Student: The target is superoxide dismutase: MPFELPPLPYPMDALEPYISKETLEYHYGKHHAAYVNNLNKLVEGKPEASKSLEEIIKTSSGSVLNNAGQAWNHTFYWKSMRPASAGGPPGAPGGGPPGAPGAPLREELESAFGGVEKFREAFAAAAAAHFGSGWAWLCFCKKSRSLFLLQTHDGATPFRDNPNCAPLLTCDLWEHAYYIDRRNDRKSYLDAWWSVVNWDFANENLKKAMQGSD

The starting minibinder is: GYWFTAEAQAPNELSDEYQLEFSVINKDHDNLGDDHPITKKFKELQKEYGLDWELKDNLGFELVYGLIAKDEEEFNKGIEFLEKLEKFVESQ

The predicted pose of the binder on its target:
């Protein structure tokens, strides 16, 4: 099997109470696993079996592309979150990330959106307005050297058609991400998701993107 | 049991397309294969309405379909399609 389901970065109950253990058992254990399994079946005995996910996403089409994109996106999604209690004192309300986003992400969010709170509002509004299944992204454009918001449809990734786009953070808008906990209420899912956002992951992605584009 | 979800959006400020999407998820994680009653019902409705739903995702236990309707008439047929499919899924 050329592709493996990566381990979750945390236990399946680590995002409680914002995203339930039951949701992770289903979303990671069934949905993410199925995309990886489908990709392995589709590429068995073919040149794609020796390519990275990113290479497959950039060069393939059809079912191969869809399953590769979904596998990549879900891995990025789990990394875009962190345990509700990480970095915070035990029992703190919200159990949010260790502080606010650090430099340089904080300054870039100020420049592009007017600050972290305005960024959150813009991101949530765009994600809530996105029709159907897809992904909401915070991205950095390596050419203009600025942050921007993007929504992709289905299993599409930000970088397939734009080599200057560096994804920093993503939120899954597929209903299987939130239907167990919140039914069709995407807005309440988005509100809860902020409590588990991994600002450090986004900031590290930004640092790498700033260096790579010089 | 099953989860059934559907969305429909007529043209607005963000898009000039008539868009529909639905998903069916088997809570037991068993496949919705070609012989499954829900899959058969979907195919029956597809023939009845003449709609070209695009398969967006097939995980076996989850099927997701989308439709970009060509006009309001087709959009309304899509809504009726979804209402009938939802009632059938709920009966399973």
């Amino acid at each position: 099997m050329p592709f493996e389901l990566p381990p979750l970065p945390y236990p399946m109950d680590a995002l409680e109470p914002y995203i339930s253990k039951e949701t992770l058992e289903y979303h990671y254990g069934k949905h993410h696993a199925a995309y990886v399994n489908n990709l392995n079946k589709l590429v068995e005995g073919k040149p794609e079996a020796s390519k990275s996910l990113e290479e497959i996403i950039k060069t393939s089409s059809g079912s191969v592309l869809n399953n590769a994109g979904q596998a990549w996106n879900h891995t990025f999604y789990w990394k875009s979150m962190r345990p509700a209690s990480a970095g915070g004192p035990p029992g703190a309300p919200g159990g949010g990330p260790p502080g606010a986003p650090g430099a340089p992400l904080r300054e870039e969010l100020e420049s592009a959106f007017g600050g972290v709170e305005k960024f959150r509002e813009a991101f949530a509004a765009a994600a809530a307005a996105h029709f159907g299944s897809g992904w909401a992204w915070l991205c950095f454009c390596k050419k203009s050297r600025s942050l921007f918001l993007l929504q992709t449809h289905d299993g599409a990734t930000p970088f397939r058609d734009n080599p200057n786009c560096a994804p920093l953070l993503t939120c899954d808008l597929w209903e299987h991400a939130y239907y167990i906990d919140r039914r069709n209420d995407r807005k309440s899912y988005l509100d809860a998701w902020w409590s588990v956002v991994n600002w450090d992951f986004a900031n590290e992605n930004l640092k790498k993107a700033m260096q790579g584009s010089d | 049991g099953y989860w059934f979800t559907a969305e429909a959006q007529a043209p607005n400020e963000l898009s000039d397309e008539y868009q529909l999407e639905f998903s069916v998820i088997n809570k037991d994680h068993d496949n919705l294969g070609d012989d499954h009653p829900i899959t058969k019902k979907f195919k029956e409705l597809q023939k009845e309405y003449g709609l070209d739903w695009e398969l967006k995702d097939n995980l076996g236990f989850e099927l997701v379909y989308g439709l970009i309707a060509k006009d309001e008439e087709e959009f309304n047929k899509g809504i009726e399609f979804l209402e009938k499919l939802e009632k059938f899924v709920e009966s399973q």

All structures and binding effects here are computed, and none has been measured.

What do E7L and K56N do? Binder Glu7 touches target Phe131 and hydrogen-bonds to the Gly132 backbone, while binder Lys56 forms a salt bridge with target Asp154.

Tutor: Computed binding goes down, so the start remains the incumbent. Leu7 packs against the target but cannot make that hydrogen bond, and Asn56 gives up the salt bridge. Either loss could be responsible.

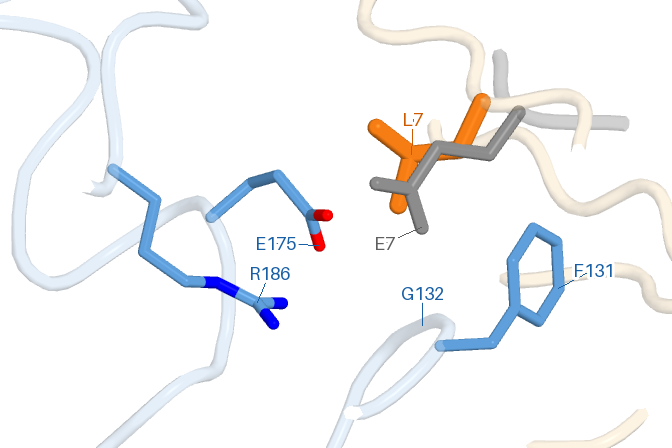
E7L near target Phe131, Gly132 and Glu175, with the old side chain gray, the new one orange and target residues blue. Here and below, any dashes link polar atoms that lie close in one sampled model; a bond that most other predictions lack is treated as absent in the text.

Student: And E62Q? Binder Glu62 hydrogen-bonds to target His31 and His176.

Tutor: It is predicted to be neutral and is not kept. Gln62 makes both bonds, suggesting that they don't require a negative charge.

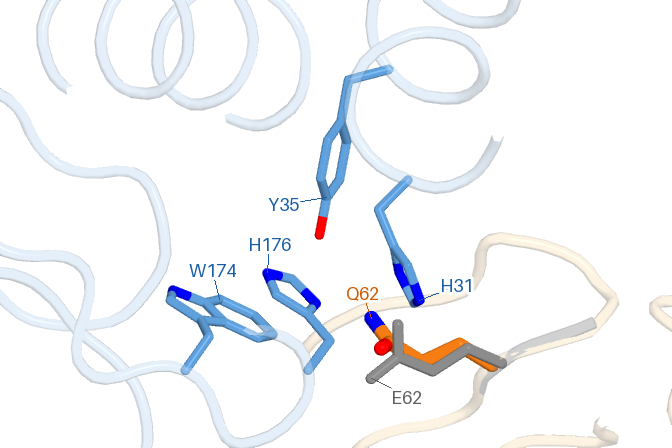
E62Q beside target His31 and His176.

Student: What about A8Y, where the binder's alanine only grazes target Phe131?

Tutor: Computed binding hardly moves, and the incumbent stays. Tyr8 also just brushes Phe131, so the extra bulk seems to find little to hold.

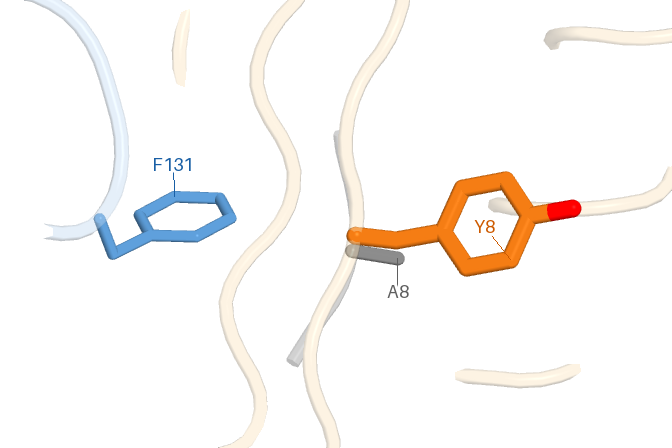
A8Y near target Phe131.

Student: T5S comes with L14R. Binder Thr5 hydrogen-bonds to target Glu175 and rests against Tyr179; Leu14, in a binder loop, scarcely reaches target Ala129.

Tutor: Computed binding goes up sharply, making this the incumbent. Ser5 keeps the hydrogen bond, and Arg14 packs against Ala129. Binder Trp3 gains contacts with target Glu175 and Arg183, and binder Ile25 with target His176. The smaller serine may let the strands settle differently, but neither substitution can be credited alone.

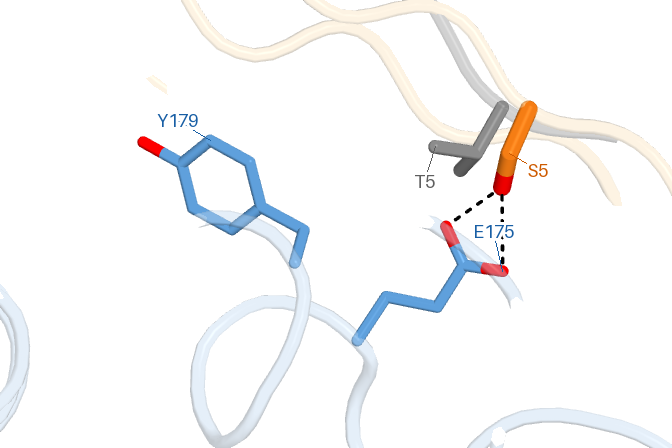
T5S beside target Glu175 and Tyr179.

Student: How do H29F and D57E fare? Binder His29 lies against target Tyr26 and Lys30. Binder Asp57 hydrogen-bonds to target Tyr35 and Asn66 and touches Trp174.

Tutor: The pair is predicted to impair binding and is dropped. Phe29 keeps the same neighbors, but Glu57 loses Asn66, and binder Trp3 and Ile25 lose their recent contacts with Glu175 and His176. The longer acid may fit less well.

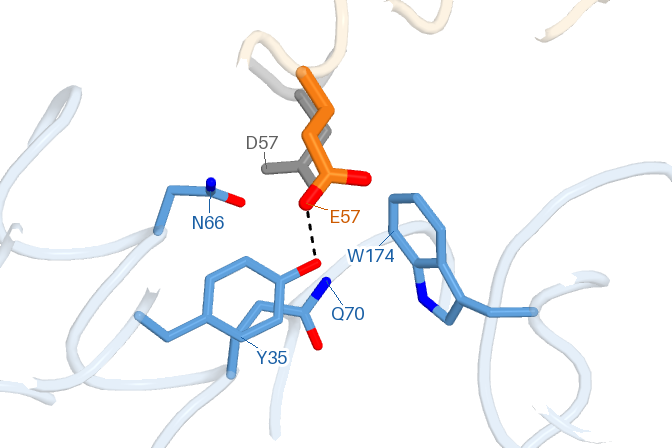
D57E among target Tyr35, Asn66 and Trp174.

Student: Suppose S5T is combined with E7Y. Binder Ser5 bonds to target Glu175, and Glu7 to the target's Gly132 backbone.

Tutor: That is expected to hurt a great deal, so the incumbent stands. Tyr7 bonds to Glu175 instead of Gly132, while binder Thr5 and Trp3 both lack their bonds to Glu175. Two larger side chains may crowd that spot.

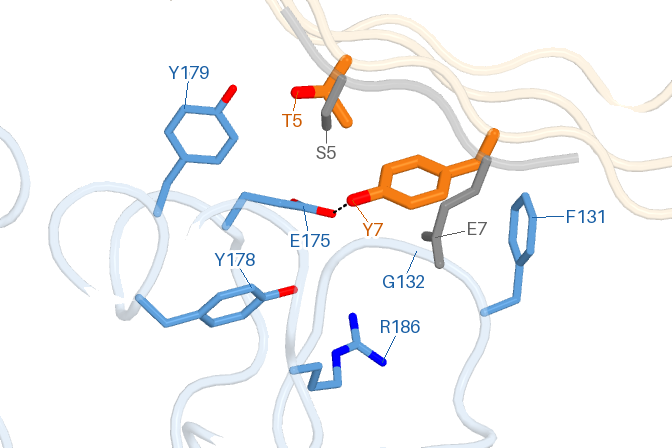
E7Y and S5T near target Phe131, Glu175 and Tyr179.

Student: What of E21P with L59Y? Binder Glu21 hydrogen-bonds to the backbone and side chain of target Ser133. Binder Leu59 nestles against target His31, Ala34 and Tyr35.

Tutor: They are predicted to be strongly deleterious and are discarded. No reliable binding arrangement emerges, so new contacts can't be read. Proline could disrupt the strand, and tyrosine may be too large for the leucine's place.

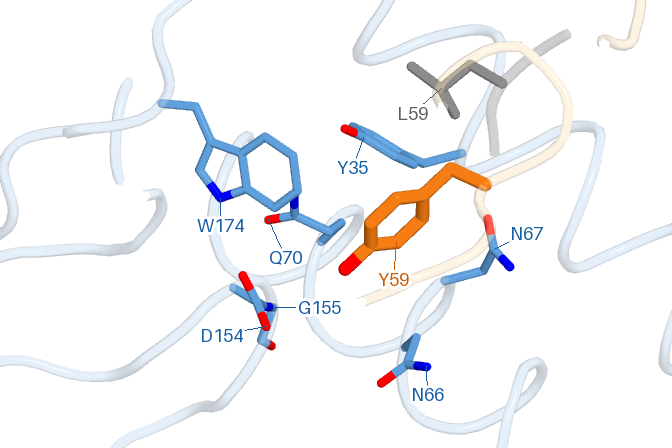
L59Y with target Tyr35, Asn66 and Trp174.

Student: And H29Q with D57E, replacing the binder's histidine against target Tyr26 and Lys30 and its aspartate bonded to Tyr35 and Asn66?

Tutor: Computed binding goes down, and neither is kept. Gln29 no longer touches Tyr26, and Glu57 again misses Asn66. Two setbacks sharing D57E cast suspicion on it, without isolating it.

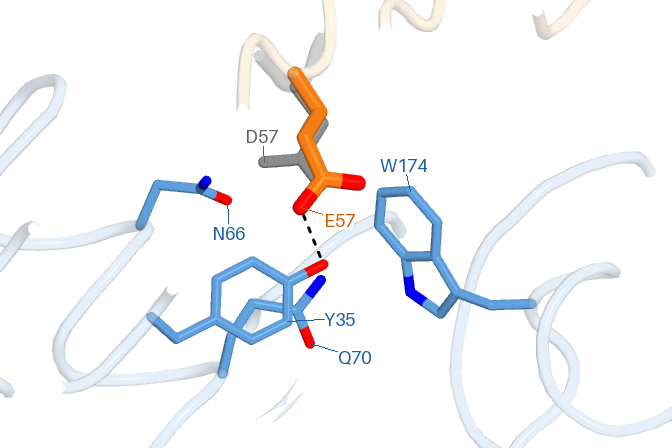
D57E beside target Tyr35 and Asn66.

Student: Another variant combines K56L, L59E and E62I. In the binder, Lys56 pairs with target Asp154, Leu59 packs around target Ala34, and Glu62 bonds to target His31 and His176.

Tutor: Computed binding goes down steeply, with no trustworthy pose, and the incumbent holds. Two polar partners become hydrocarbon while a hydrophobic contact becomes charged, so all three plausibly mismatch the surface.

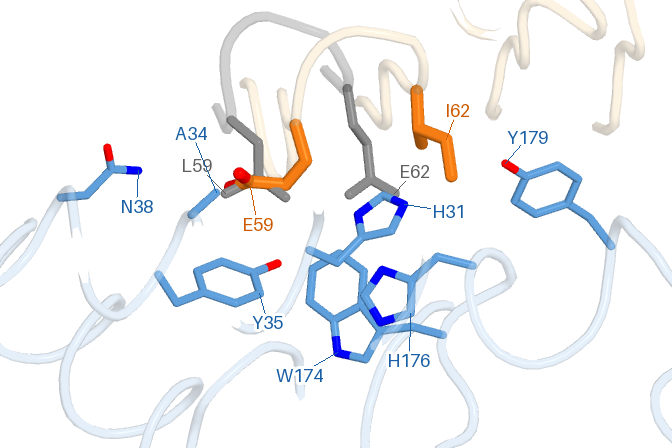
L59E and E62I near target His31, Ala34, Tyr35 and His176.

Student: What does E7K do alone? Binder Glu7 still touches target Phe131 and bonds to the Gly132 backbone.

Tutor: It is predicted to improve binding and joins the incumbent. Lys7 gives up Gly132 but keeps Phe131 and forms a salt bridge with target Glu175. Placing a positive charge beside that acid likely explains the gain.

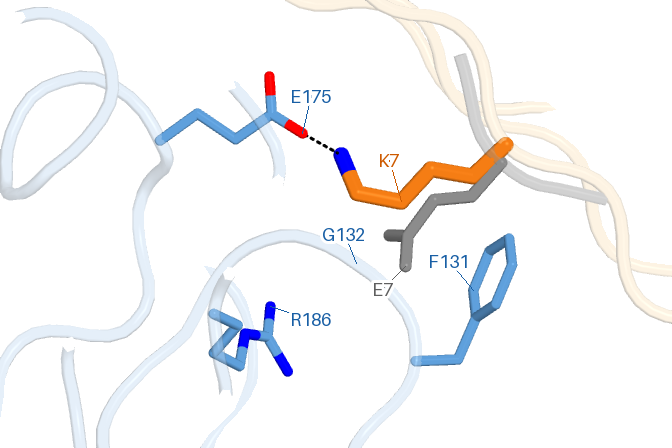
E7K near target Phe131, Gly132 and Glu175.

Student: Consider W3Y, K7Q and E21Q. Binder Trp3 bonds to target Glu175 and lies against Tyr179, Arg183 and Asn184. Binder Lys7 pairs with Glu175, and Glu21 bonds twice to target Ser133.

Tutor: Together they are expected to hurt, and are set aside. Tyr3 loses Asn184, Gln7 trades the salt bridge for a bond to target Gly132, and Gln21 loses the Ser133 backbone bond. Each could contribute.

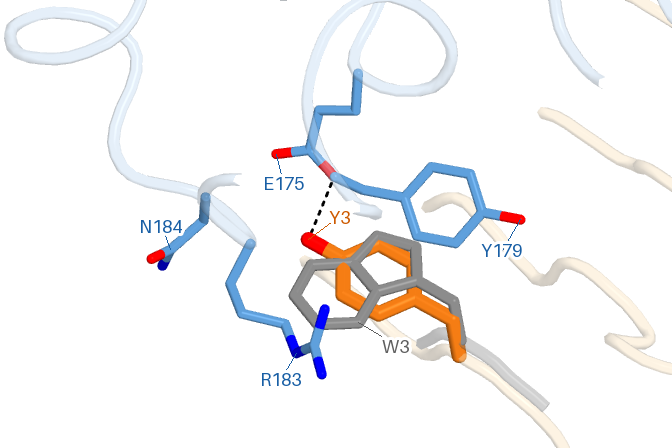
W3Y beside target Glu175, Tyr179, Arg183 and Asn184.

Student: How about E21T, I25S and K56R? Binder Glu21 holds target Ser133, Ile25 packs against target His31, His176 and Tyr179, and Lys56 pairs with target Asp154.

Tutor: This variant is predicted to be deleterious, leaving the incumbent in place. Arg56 preserves the salt bridge, but Thr21 touches only target Phe131 and Ser25 makes no lasting contact. The two shorter side chains probably lack the reach.

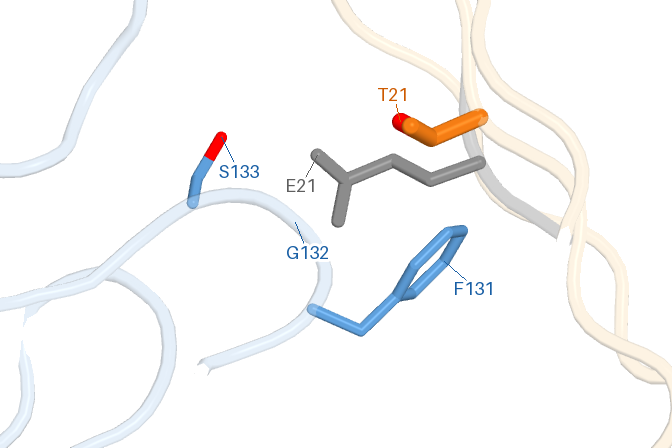
E21T near target Phe131, Gly132 and Ser133.

Student: And K7H with E21N, changing the binder's partners for target Glu175 and Ser133?

Tutor: Computed binding goes down heavily, so both are dropped. His7 offers Glu175 a hydrogen bond in place of a salt bridge, and Asn21 loses Ser133 altogether. Being polar seems insufficient without the charge or length.

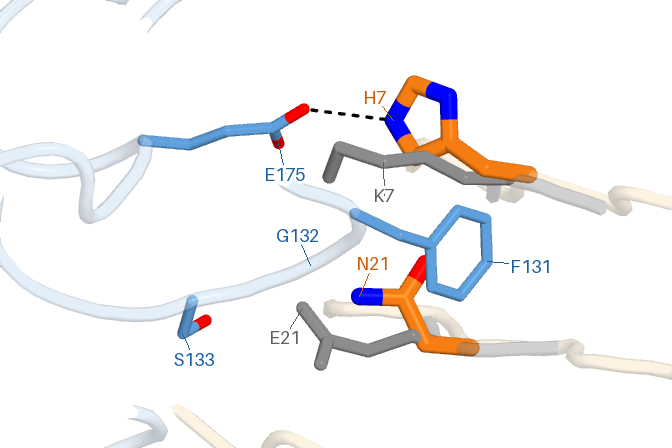
E21N and K7H near target Phe131, Ser133 and Glu175.

Student: What happens with K7N, K56S and D57Y? The binder's two lysines pair with target Glu175 and Asp154, and its Asp57 bonds to target Tyr35 and Asn66.

Tutor: They are predicted to impair binding severely and are rejected. The model finds no convincing placement. Removing both positive charges while putting a large ring at 57 is a plausible cause.

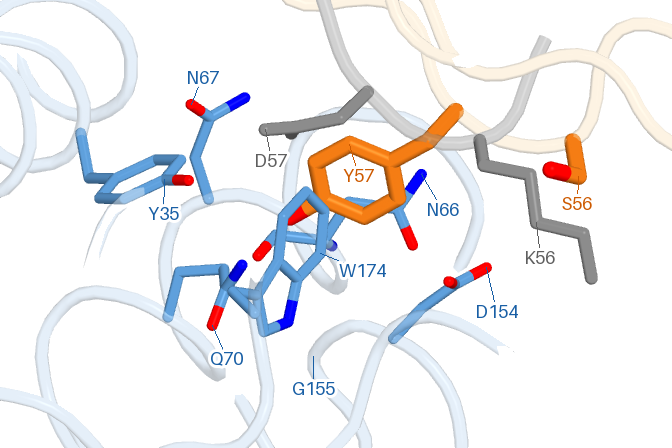
D57Y and K56S near target Tyr35, Asn66, Asp154 and Trp174.

Student: What about N58Q and F61T? Binder Asn58 bonds through its backbone to target Asn38, and Phe61 rests on target Lys30, His31 and Ala34.

Tutor: They are expected to hurt badly, and the incumbent stays. Gln58 has no stable contact, and Thr61 only skims His31. A backbone bond needs no particular side chain, so its loss suggests a shift, perhaps because the ring's support is gone.

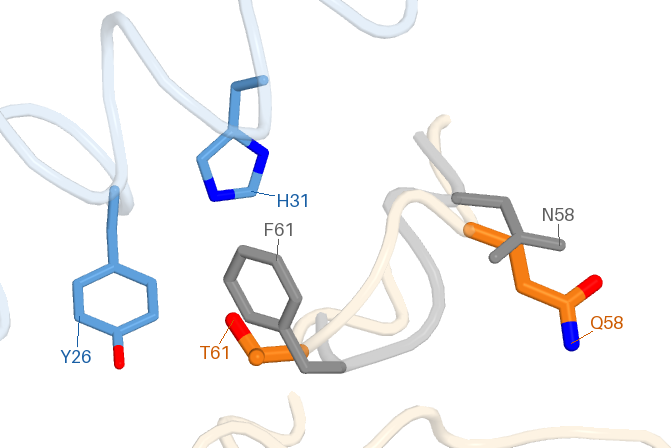
F61T and N58Q with target Tyr26 and His31, the old binder overlaid on the new pose.

Student: Take K7R, D57N and E62S. Binder Lys7 pairs with target Glu175, Asp57 bonds to target Tyr35 and Asn66, and Glu62 to target His31 and His176.

Tutor: Computed binding goes down by a wide margin, and none is kept. Arg7 retains the salt bridge, but Asn57 loses Asn66 and Ser62 loses both histidine bonds. Since glutamine was tolerated at 62, serine may simply be too short.

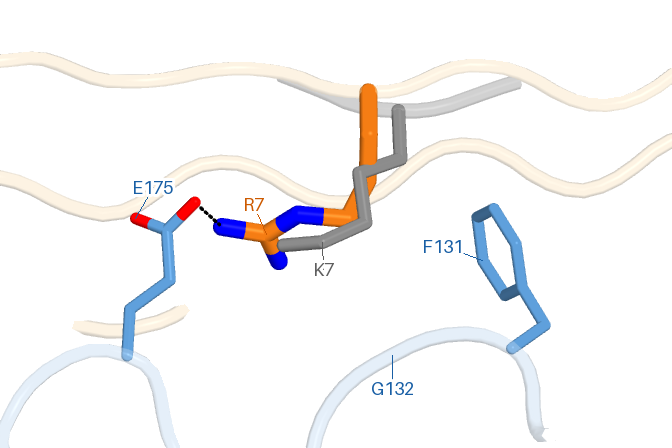
K7R beside target Phe131 and Glu175.

Student: How do Q9R, S23T and H29F do? Binder Gln9 touches target Phe131, Ser23 grazes target Glu175, and His29 lies against target Tyr26 and Lys30.

Tutor: The set is predicted to be beneficial and becomes the incumbent. Arg9 keeps Phe131 and adds a hydrogen bond to the target's Ala129 backbone. Thr23 and Phe29 keep their neighbors, while binder Glu62 loses its bond to target His31. The arginine's reach may explain the gain, though it isn't isolated.

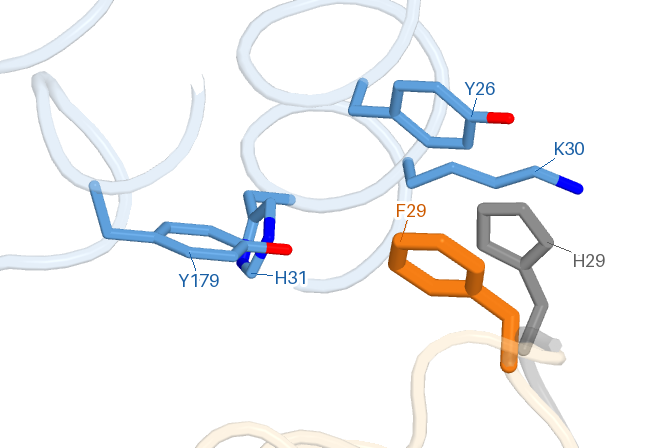
H29F beside target Tyr26 and Lys30.

Student: And E21D, T23V and L59D? Binder Glu21 bonds to target Ser133, Thr23 brushes target Glu175, and Leu59 packs against target His31, Ala34 and Tyr35.

Tutor: They are predicted to be highly deleterious and are discarded. Val23 packs against Glu175, but Asp21 loses Ser133 despite keeping the charge, which again points to length. Asp59 bonds to His31 but gives up packing there and on Ala34.

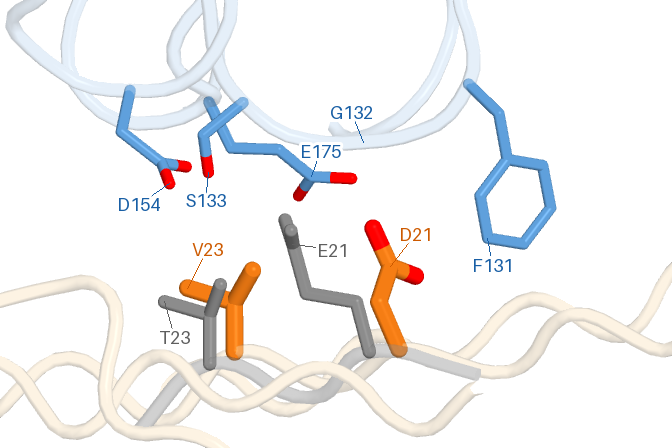
E21D and T23V near target Phe131, Ser133 and Glu175.

Student: Which design is best overall?

Tutor: The one carrying T5S, E7K, Q9R, L14R, S23T and H29F, whose predicted binding is far better than the start's: GYWFSAKARAPNERSDEYQLEFTVINKDFDNLGDDHPITKKFKELQKEYGLDWELKDNLGFELVYGLIAKDEEEFNKGIEFLEKLEKFVESQ

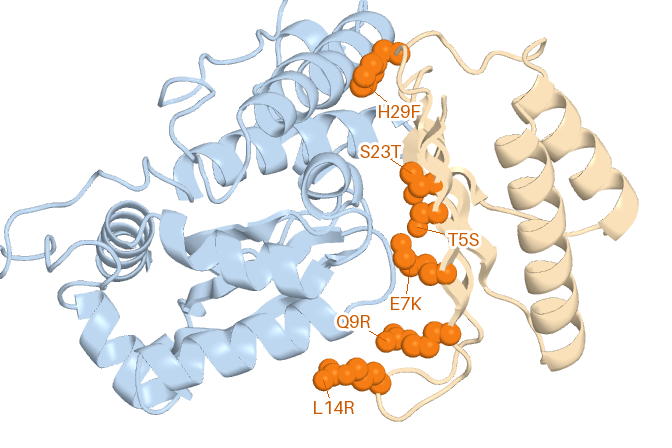
The final complex, with the target pale blue, the binder pale orange and side chains that differ from the start as orange spheres.

Student: What does this target want from a binder?

Tutor: Around target Glu175, the predictions favor Lys7, the only gain traced to a single substitution, alongside small Ser5 and aromatic Trp3. They also favor Arg9 and Arg14 reaching target Ala129, full-length Glu21 for target Ser133, and a positive residue at 56 for target Asp154.

Against the target's helices, they favor hydrophobic binder residues Ile25, Leu59 and Phe61. Binder position 57 suits aspartate bonded to target Tyr35, although the Asn66 bond is absent from the final model. Binder position 62 suits glutamate or glutamine reaching target His176.

They disfavor shortening 21 or 62, enlarging 57, removing the salt bridges, and putting charged or small polar residues in the hydrophobic positions. Those warnings come from combined substitutions, so each position's share remains uncertain.